The target is the ubiquitin-like domain of DNA damage-inducible protein 1 from Neurospora crassa.

Target sequence: MQITIAIQDTTGDDQDFLSLQVFPDMTLETLRNSIQAETSHHPSTQHLYHNGNLITDNSKTLTQLNVTDGDMLALHVRETQR

Starting antibody Fv, numbered sequentially along each chain: VH: QVQLVQSGAEVKKPGASVKVSCKASGYTFTDFYMHWVRQAPGQGLEYMGWINPEDGDTNYAQKFQGRVTMTRDTSISTVYMEVRRLRSDDTAVYYCATPIPNKTVWGQGTLVTVSS VL: DIVMTQSPSSLSASVGDRVTITCRASQNIRNRLHWYQHEPGKAPKLLIYAASYLMGGVTSRFSGSGSGTDFTLTISTLQPEDFATYYCLQSYSKPRTFGGGTKVDIK

A model of the two together, with the target as the first chain:
């Protein structure tokens, strides 16, 4: 399935977009590694949001996180302390 | 799901103040800025400014600097927008909005009418 | 402030027509241009963000293109529900600014 990562600041100004081909049974950990490979952002700095809600459990699959084909996730890149 | 619910319509006299509330639900309130936009009758959309709900920092468009104050209460996921020293040309529908990908997320609008 | 010049200010078209609306920025704003649909009595609806990304739940009849200073919103096959005013919004520089709007009337 295809998803898009909107790399944005918190004001909603998008900095970039990353289109990814992913599998529904892929874990969030694997998704973070894919984002790191494409963007150089370390997983510990990646704050990912699905429909405005922070997703954190790296062991869950994209299906378990209710991510579907064509979805867009927000990525806020920050130091691990927030 | 993601929802912004604004306070009801208001009628004010010139020189008064109005405070519009915007209650957020269904998303991580502190992690996305809240924006305010208005539309006067027969006019286009006009950007007013933003508030960061996390720390209360604000930025106002120059036209509104000095007359507008935005605040928030994180315990009830609510933003407030106050316009002071109201004039007849402040008559408008006022909207709150937040930038959530996958969704258009705006409040329903609050009509503020300024008349003597 | 960045001035957004939107054209036309209004148009009339028939159901089934292809409609093109343009927005020009007073300076380079890269792709930080968003398109909204606004019906009287409703909240504005974000259709396209970052020039070309179609929002989830928005019909594929809508598309956006452009970068830099010149941007286009296209409705491929106009439908009765597309009667509205359309606005571009730039988010490149503070303050954010809207275009003047394009009212689309169905003949």
């Amino acid at each position: 399935m295809q998803i898009t990562i909107a790399i944005q600041d918190t004001t909603g100004d998008d900095q970039d977009f990353l289109s990814l081909q992913v599998f529904p049974d892929m874990t969030l950990e694997t998704l973070r590694n894919s984002i790191q490979a494409e963007t150089s952002h370390h997983p510990s700095t990646q704050h990912l949001y699905h429909n405005g809600n922070l997703i954190t459990d790296n062991s869950k699959t994209l299906t378990q996180l209710n991510v579907t084909d064509g979805d867009m996730l927000a990525l806020h890149v920050r130091e691990t302390q927030r | 799901q993601v929802q912004l619910v604004q306070s009801g319509a208001e009628v004010k006299k010139p020189g008064a103040s109005v405070k519009v509330s915007c209650k957020a639900s269904g998303y991580t309130f502190t992690d996305f800025y809240m924006h305010w936009v208005r539309q006067a009758p027969g006019q286009g959309l006009e950007y007013m400014g933003w508030i960061n709900p996390e720390d209360g920092d604000t930025n106002y468009a120059q036209k509104f600097q000095g007359r507008v104050t935005m605040t928030r209460d994180t315990s009830i996921s609510t933003v407030y927008m106050e316009v002071r020293r109201l004039r007849s040309d402040d008559t408008a529908v006022y909207y709150c909005a937040t930038p959530i990908p996958n969704k258009t997320v705006w409040g329903q609008g609050t009509l503020v009418t300024v008349s003597s | 402030d960045i001035v957004m010049t939107q054209s036309p200010s209004s148009l009339s078209a028939s159901v089934g027509d292809r409609v093109t609306i343009t927005c020009r920025a007073s300076q380079n704003i890269r792709n930080r241009l968003h398109w909204y649909q606004h019906e009287p009595g409703k909240a504005p609806k974000l259709l396209i963000y970052a020039a070309s990304y179609l929002m989830g739940g928005v019909t594929s009849r809508f598309s956006g293109s452009g970068s830099g200073t010149d941007f286009t919103l296209t409705i491929s096959t106009l439908q009765p529900e597309d009667f509205a005013t359309y606005y571009c919004l730039q988010s490149y520089s503070k303050p954010r600014t809207f275009g003047g709007g394009t009212k689309v009337d169905i003949k």

All structures here are predicted, and every verdict on binding is computed from them rather than measured.

## Step 1

The mutations are heavy Y27F, heavy Y33Q and light Y49F. Heavy Tyr27 packs on target Gly52, heavy Tyr33 on target Thr10 and Thr11, and light Tyr49 on target Phe17 and Met72.

The variant ranks higher and becomes the incumbent. Both phenylalanines keep the old packing, while heavy Gln33 hydrogen-bonds to the target backbone at Thr10 and Gly12. A flexible amide may suit this loop better than a ring.

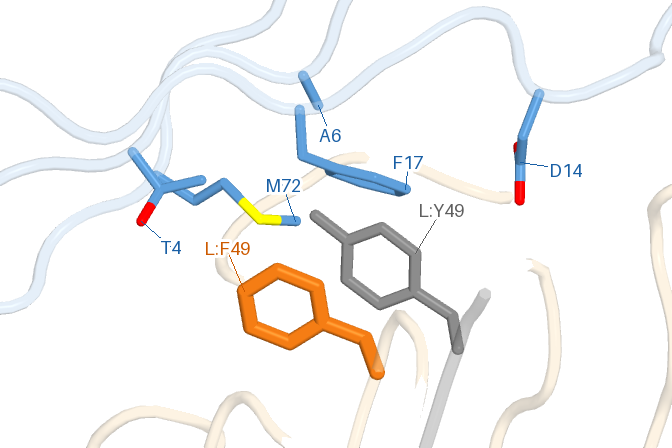
Light Y49F near target Phe17 and Met72, with the old side chain gray, the new one orange and the target blue. These views use one predicted model apiece and draw its polar contacts as dashes; some don't hold up in repeat predictions, and the text doesn't count them.

## Step 2

Next come heavy D31E, heavy F32N and light Y92F. Heavy Asp31 hydrogen-bonds to target Tyr49 and pairs with Arg78, and heavy Phe32 covers target Tyr49, Gly52, Ala74 and His76. Light Tyr92 only grazes target Asp13.

Predicted binding is much weaker, and no reliable pose emerges. A small polar asparagine probably cannot replace the phenyl ring's broad packing.

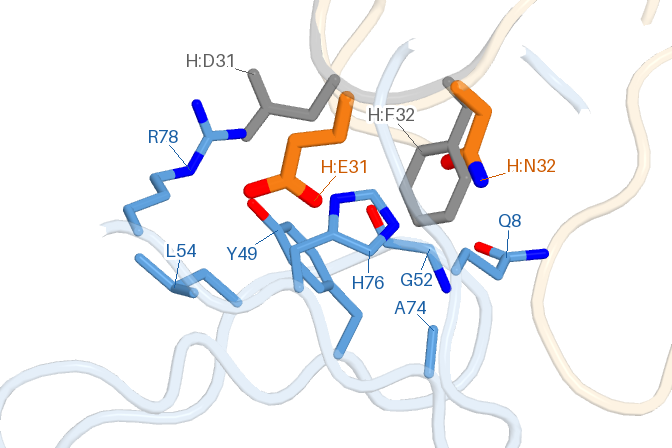
Heavy D31E and F32N overlaid on the incumbent's pose, near target Tyr49, His76 and Arg78.

## Step 3

Heavy F32H changes that same ring, alongside heavy N102I and K103S. In CDR-H3, Asn102 hydrogen-bonds to target Asn51, Asp71 and the Met72 backbone, and Lys103 rests on target Asn51.

This ranks lower. Heavy His32 gives up target Ala74 and His76, heavy Ile102 touches only target Phe17, and heavy Ser103 makes no lasting contact. Lost packing and lost hydrogen bonds may both contribute.

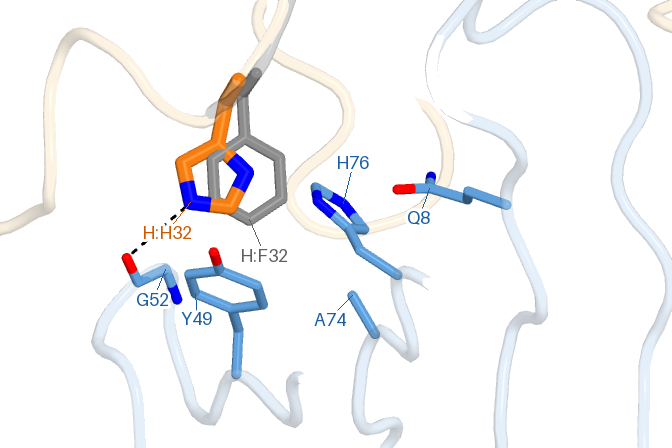
Heavy F32H near target Tyr49, Gly52, Ala74 and His76.

## Step 4

Heavy F32H now comes with heavy N102W and light R32K. Besides the heavy Phe32 and Asn102 contacts, this affects a hydrogen bond from light Arg32 to the target Gln15 backbone.

A far weaker binder is expected. The model cannot place it convincingly, so crowding by tryptophan is only a guess.

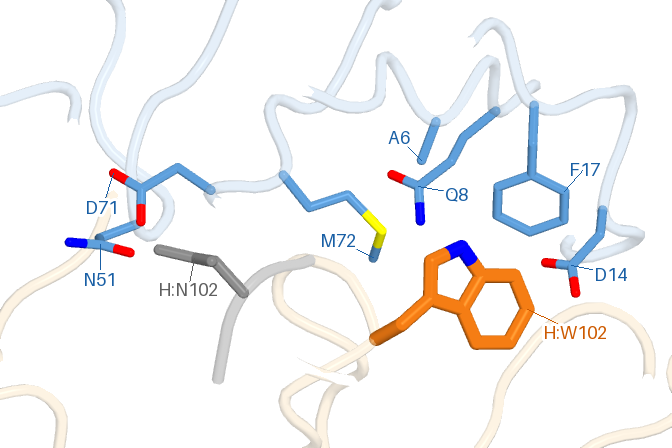
Heavy N102W overlaid on the incumbent's pose, near target Asn51, Asp71 and Met72.

## Step 5

Heavy F27Y and light F49Y restore the tyrosines at target Gly52 and Phe17/Met72. Heavy P99M replaces a proline whose backbone bonds to target Gln8.

The result is predicted to bind more tightly and takes over as incumbent. Light Tyr49 adds a hydrogen bond to target Asp14, and heavy Thr28 gains contacts with target Tyr49 and Leu54. Heavy Met99 has no steady partner, so any benefit from it may come through loop shape.

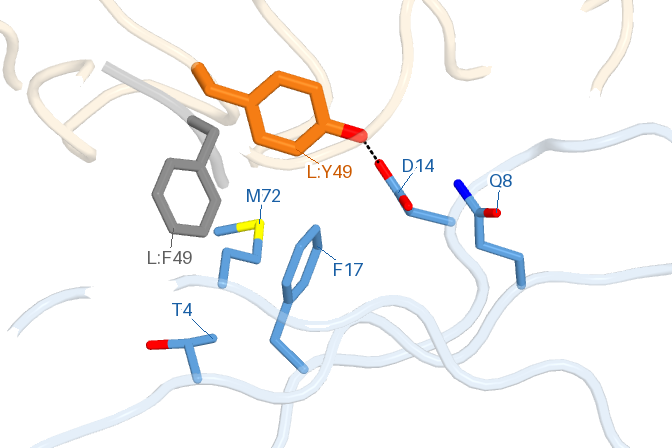
Light F49Y near target Asp14, Phe17 and Met72.

## Step 6

This step combines heavy I100T, light N31H and light S91E. Heavy Ile100 lies against target Gly52, light Asn31 against target Phe17, and light Ser91 just brushes target Asp13.

It ranks far lower, with no dependable pose. A glutamate beside the target's acidic Asp13 could be repelled, though the other mutations may matter too.

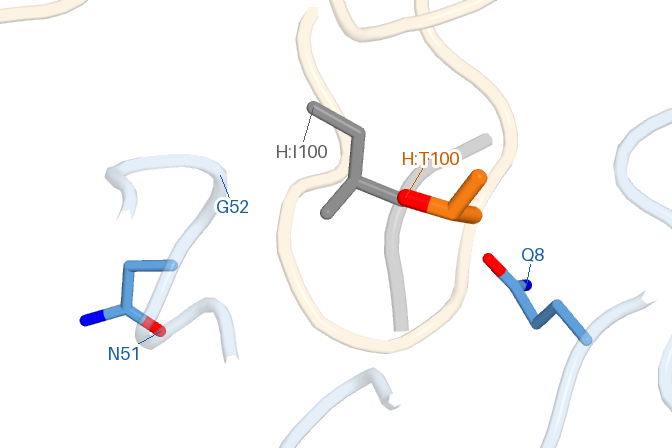
Heavy I100T overlaid on the incumbent's pose, near target Asn51 and Gly52.

## Step 7

Heavy D31E alters the partner of target Tyr49. Light Y49W and Y53D replace two rings on target Met72, the second also bonding to the target backbone at Gly70 and Met72.

The variant is predicted to bind much more weakly, and its placement is uncertain. Light Asp53 would remove aromatic packing and bring negative charge near target Asp71, a plausible penalty.

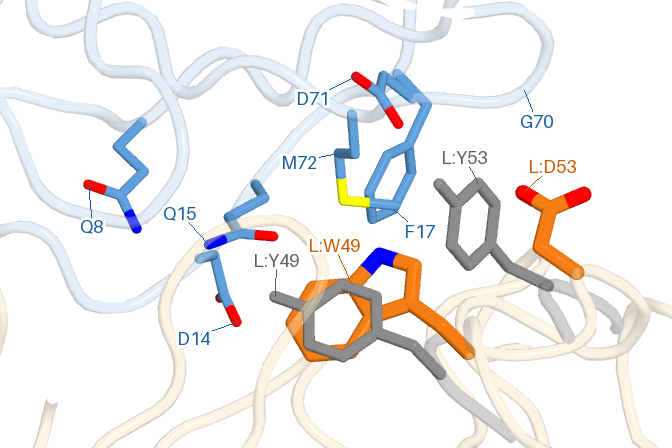
Light Y49W and Y53D near target Phe17, Asp71 and Met72.

## Step 8

Heavy F32L and I100M change two residues packed on target Gly52. Light R96N replaces an arginine salt-bridged to target Asp13.

The ranking drops sharply, and no trustworthy complex forms in the model. Giving up a flat ring and a charge pair together may be too costly.

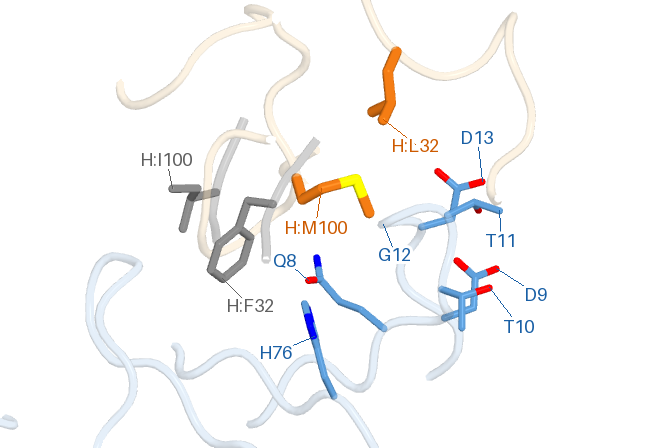
Heavy F32L and I100M overlaid on the incumbent's pose, with target Gln8 to Asp13 and His76.

## Step 9

Here the mutations are heavy Q33Y, heavy K103L and light K94R. Heavy Gln33 bonds to the target Thr11 backbone, heavy Lys103 touches target Asn51, and light Lys94 bonds to target Thr11 and pairs with Asp13.

This is expected to be a much weaker binder. The new residues keep most of those contacts, although heavy Thr28 and Trp50 lose some of theirs. The contacts hardly explain so large a drop.

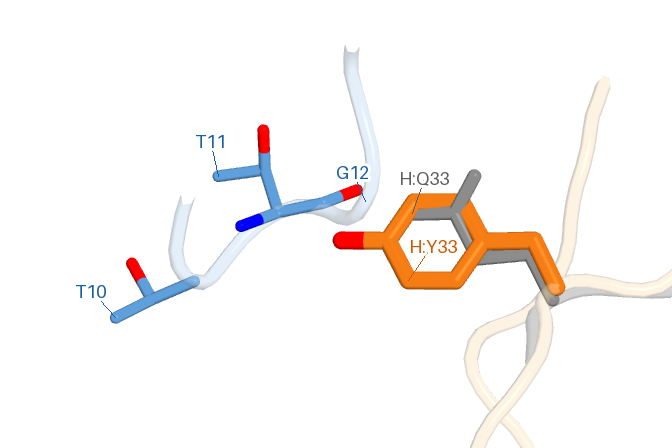
Heavy Q33Y near target Thr10, Thr11 and Gly12.

## Step 10

Heavy D31R reverses the charge beside target Tyr49, and light S91G trims a residue at the fringe of target Asp13. Heavy P101F replaces a proline nestled against target Ala6, Gln8, Met72 and Ala74.

The design ranks much lower and lacks a credible pose. Phenylalanine may not fit the proline's space, and heavy Arg31 could repel target Arg78.

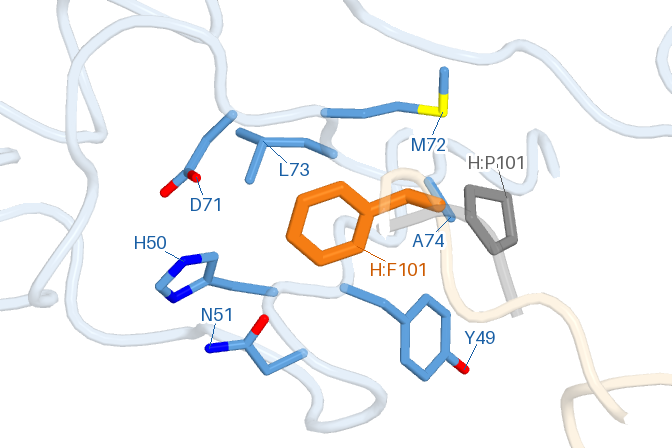
Heavy P101F near target Met72, Leu73 and Ala74.

## Step 11

Heavy Q33Y, at target Thr11, is joined by heavy N102G and light N31S. Heavy Asn102 bonds to target Asn51, Asp71 and Met72, while light Asn31 touches target Phe17.

Much weaker binding is predicted. Heavy Tyr33 still reaches the target loop, but heavy Gly102 makes only glancing contact and light Ser31 none that persists. Stripping out the asparagines' contacts is a likely contributor.

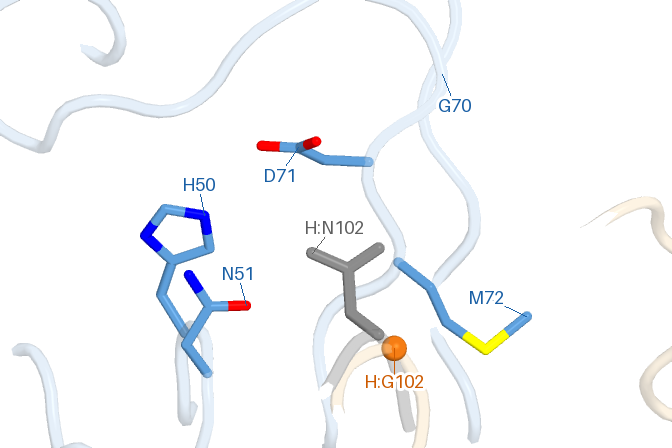
Heavy N102G near target Asn51, Asp71 and Met72.

## Step 12

Heavy I100Y enlarges a residue that touches only target Gly52. With it come heavy K103L, at target Asn51, and light K94R, at target Thr11 and Asp13.

The variant ranks higher and is the new incumbent. The pose shifts, and heavy Tyr100 packs on target Ala6, Met72, Leu73 and Ala74 while hydrogen-bonding to the Asn51 and Gly52 backbone. Heavy Pro101 moves onto target Phe17, light Arg94 keeps the salt bridge, and heavy Leu103 has no steady contact.

Since the other two mutations also appear in step 9, the tyrosine is the likeliest source of the gain. That step also changes heavy Gln33, however, so the comparison is imperfect.

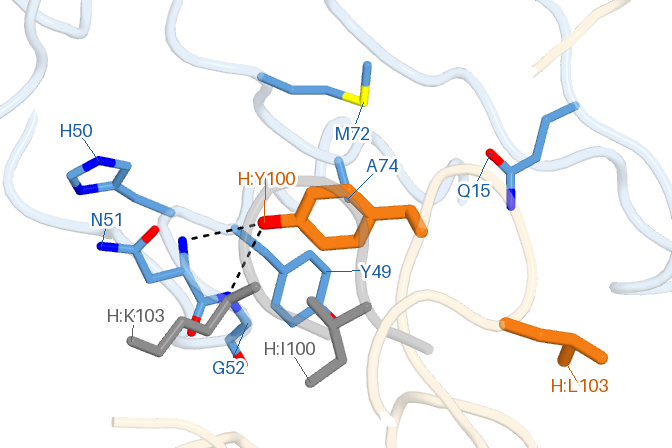
Heavy I100Y and K103L near target Asn51, Gly52, Met72 and Ala74.

## Step 13

Heavy Y100F removes the hydroxyl from that ring. Heavy Y27T changes a contact with target Gly52, and heavy D31G removes the side chain engaging target Tyr49 and Arg78.

Predicted binding weakens greatly. Heavy Thr27 still reaches target Gly52, but heavy Phe100 touches only target Ala74, and heavy Gly31 keeps just a backbone bond to target His76. The hydroxyl may anchor the ring, though losing the aspartate could matter as much.

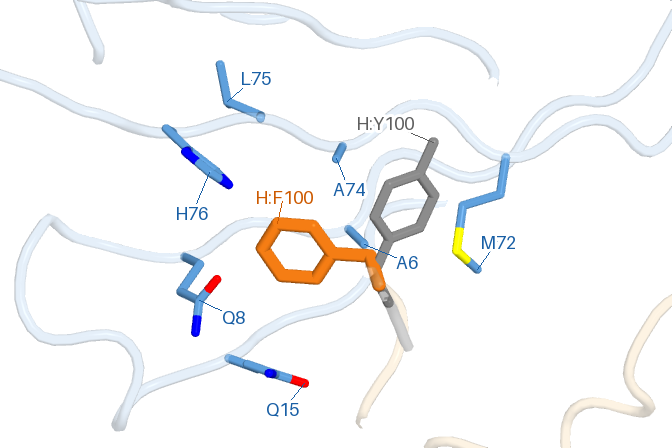
Heavy Y100F near target Ala6, Met72 and Ala74.

## Step 14

Heavy Q33Y replaces a glutamine bonded to the target Gly12 backbone. Light R94K and R96S change two arginines that hold target Asp13, by salt bridge and backbone hydrogen bond respectively.

A weaker binder is expected. Heavy Tyr33 packs without the hydrogen bond, and light Lys94 and Ser96 scarcely reach the target. The polar grip on this loop appears to matter.

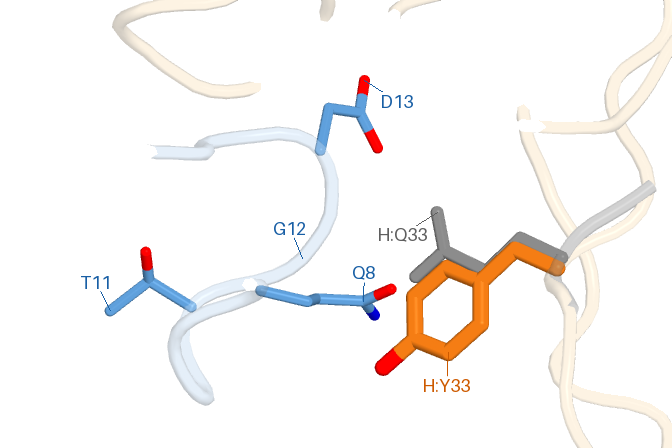
Heavy Q33Y near target Thr11, Gly12 and Asp13.

## Step 15

Heavy F32H, Q33D and Y100L alter the two rings that meet target Ala74 and the glutamine on target Gly12.

This ranks far lower, in a shifted pose. Heavy His32 again misses target Ala74 and His76, heavy Asp33 finds no stable partner, and heavy Leu100 merely skims target Gln8. Leucine offers neither ring nor hydroxyl, and aspartate probably suits the acidic loop poorly.

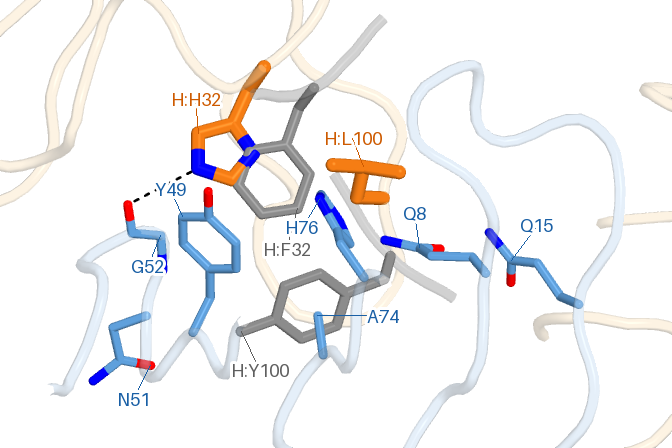
Heavy Y100L and F32H near target Tyr49, Gly52 and Ala74.

## Step 16

The mutations are heavy Y27F, D31Y and W50Y. Heavy Tyr27 rests on target Gly52, heavy Asp31 engages target Tyr49 and Arg78, and heavy Trp50 hydrogen-bonds to target Asp13.

The variant is predicted to bind far more weakly. Heavy Phe27 packs as before, heavy Tyr31 keeps only packing, and heavy Tyr50 hardly meets target Asp13. Bulk seems a poor substitute for the lost polar bonds.

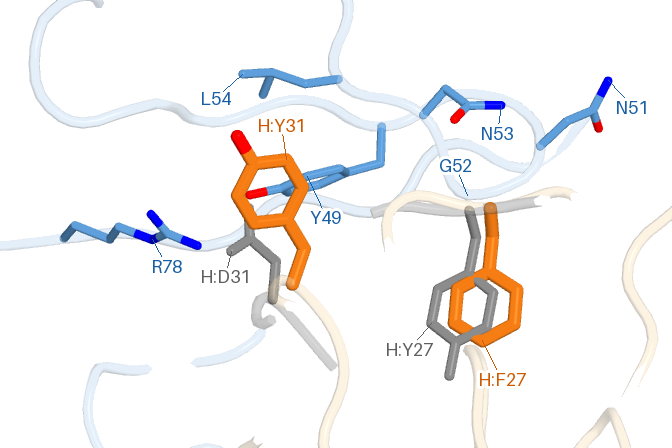
Heavy D31Y and Y27F near target Tyr49, Gly52 and Arg78.

## Step 17

Heavy Y27W, light Y49R and light R96S change residues touching target Gly52, Phe17/Met72 and the Asp13 backbone, respectively.

The design ranks much lower. Heavy Trp27 keeps its contact and light Arg49 even adds a salt bridge to target Asp14, but light Ser96 lets go. That loss, or a charge on the greasy Phe17/Met72 patch, may outweigh the new pairing.

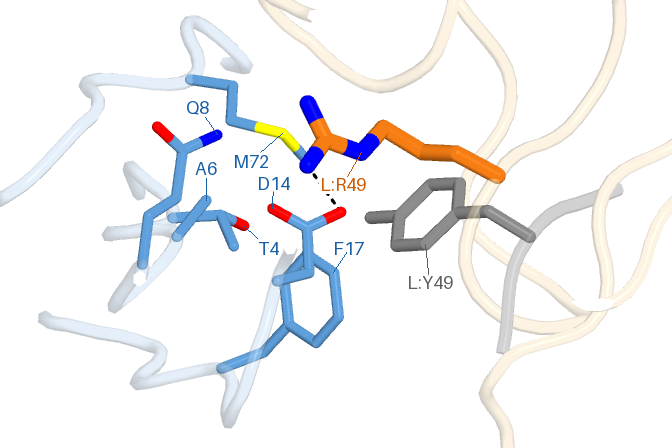
Light Y49R near target Asp14, Phe17 and Met72.

## The resulting design

The best design comes from step 12. It carries heavy Y33Q, P99M, I100Y and K103L plus light K94R, and ranks far higher than the start, with a confidently predicted interface.

Final sequence: VH: QVQLVQSGAEVKKPGASVKVSCKASGYTFTDFQMHWVRQAPGQGLEYMGWINPEDGDTNYAQKFQGRVTMTRDTSISTVYMEVRRLRSDDTAVYYCATMYPNLTVWGQGTLVTVSS VL: DIVMTQSPSSLSASVGDRVTITCRASQNIRNRLHWYQHEPGKAPKLLIYAASYLMGGVTSRFSGSGSGTDFTLTISTLQPEDFATYYCLQSYSRPRTFGGGTKVDIK

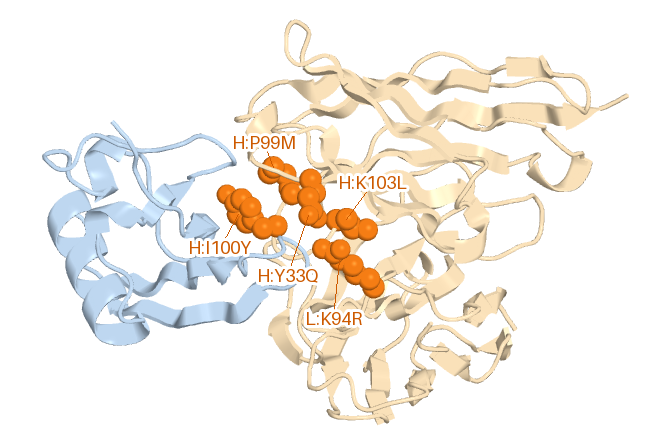
The final complex, with the target pale blue, the binder pale orange and side chains that differ from the start as orange spheres.

## What the target wants

The predictions favor aromatic packing on the target's strands. Heavy Tyr100 covers target Ala6 and Met72 to Ala74 while bonding to the Asn51/Gly52 backbone, and heavy Phe32 spans target Tyr49, Gly52, Ala74 and His76. Target Phe17 and Met72 take light Tyr49 or phenylalanine, with heavy Pro101 alongside.

Around this core, they favor matched polar groups. The target's Gly12 to Asp14 stretch suits hydrogen-bond donors and positive charge, supplied by heavy Gln33 and Trp50 and light Arg32, Arg94 and Arg96. Target Tyr49 and Arg78 suit the short, acidic heavy Asp31.

Avoid replacing heavy Asp31, Phe32, Tyr100 or Asn102, returning to tyrosine at heavy 33, shortening light Arg96, or placing acids near target Asp13 and Asp71. Because every mutation is tested alongside others, these are predicted trends rather than isolated effects.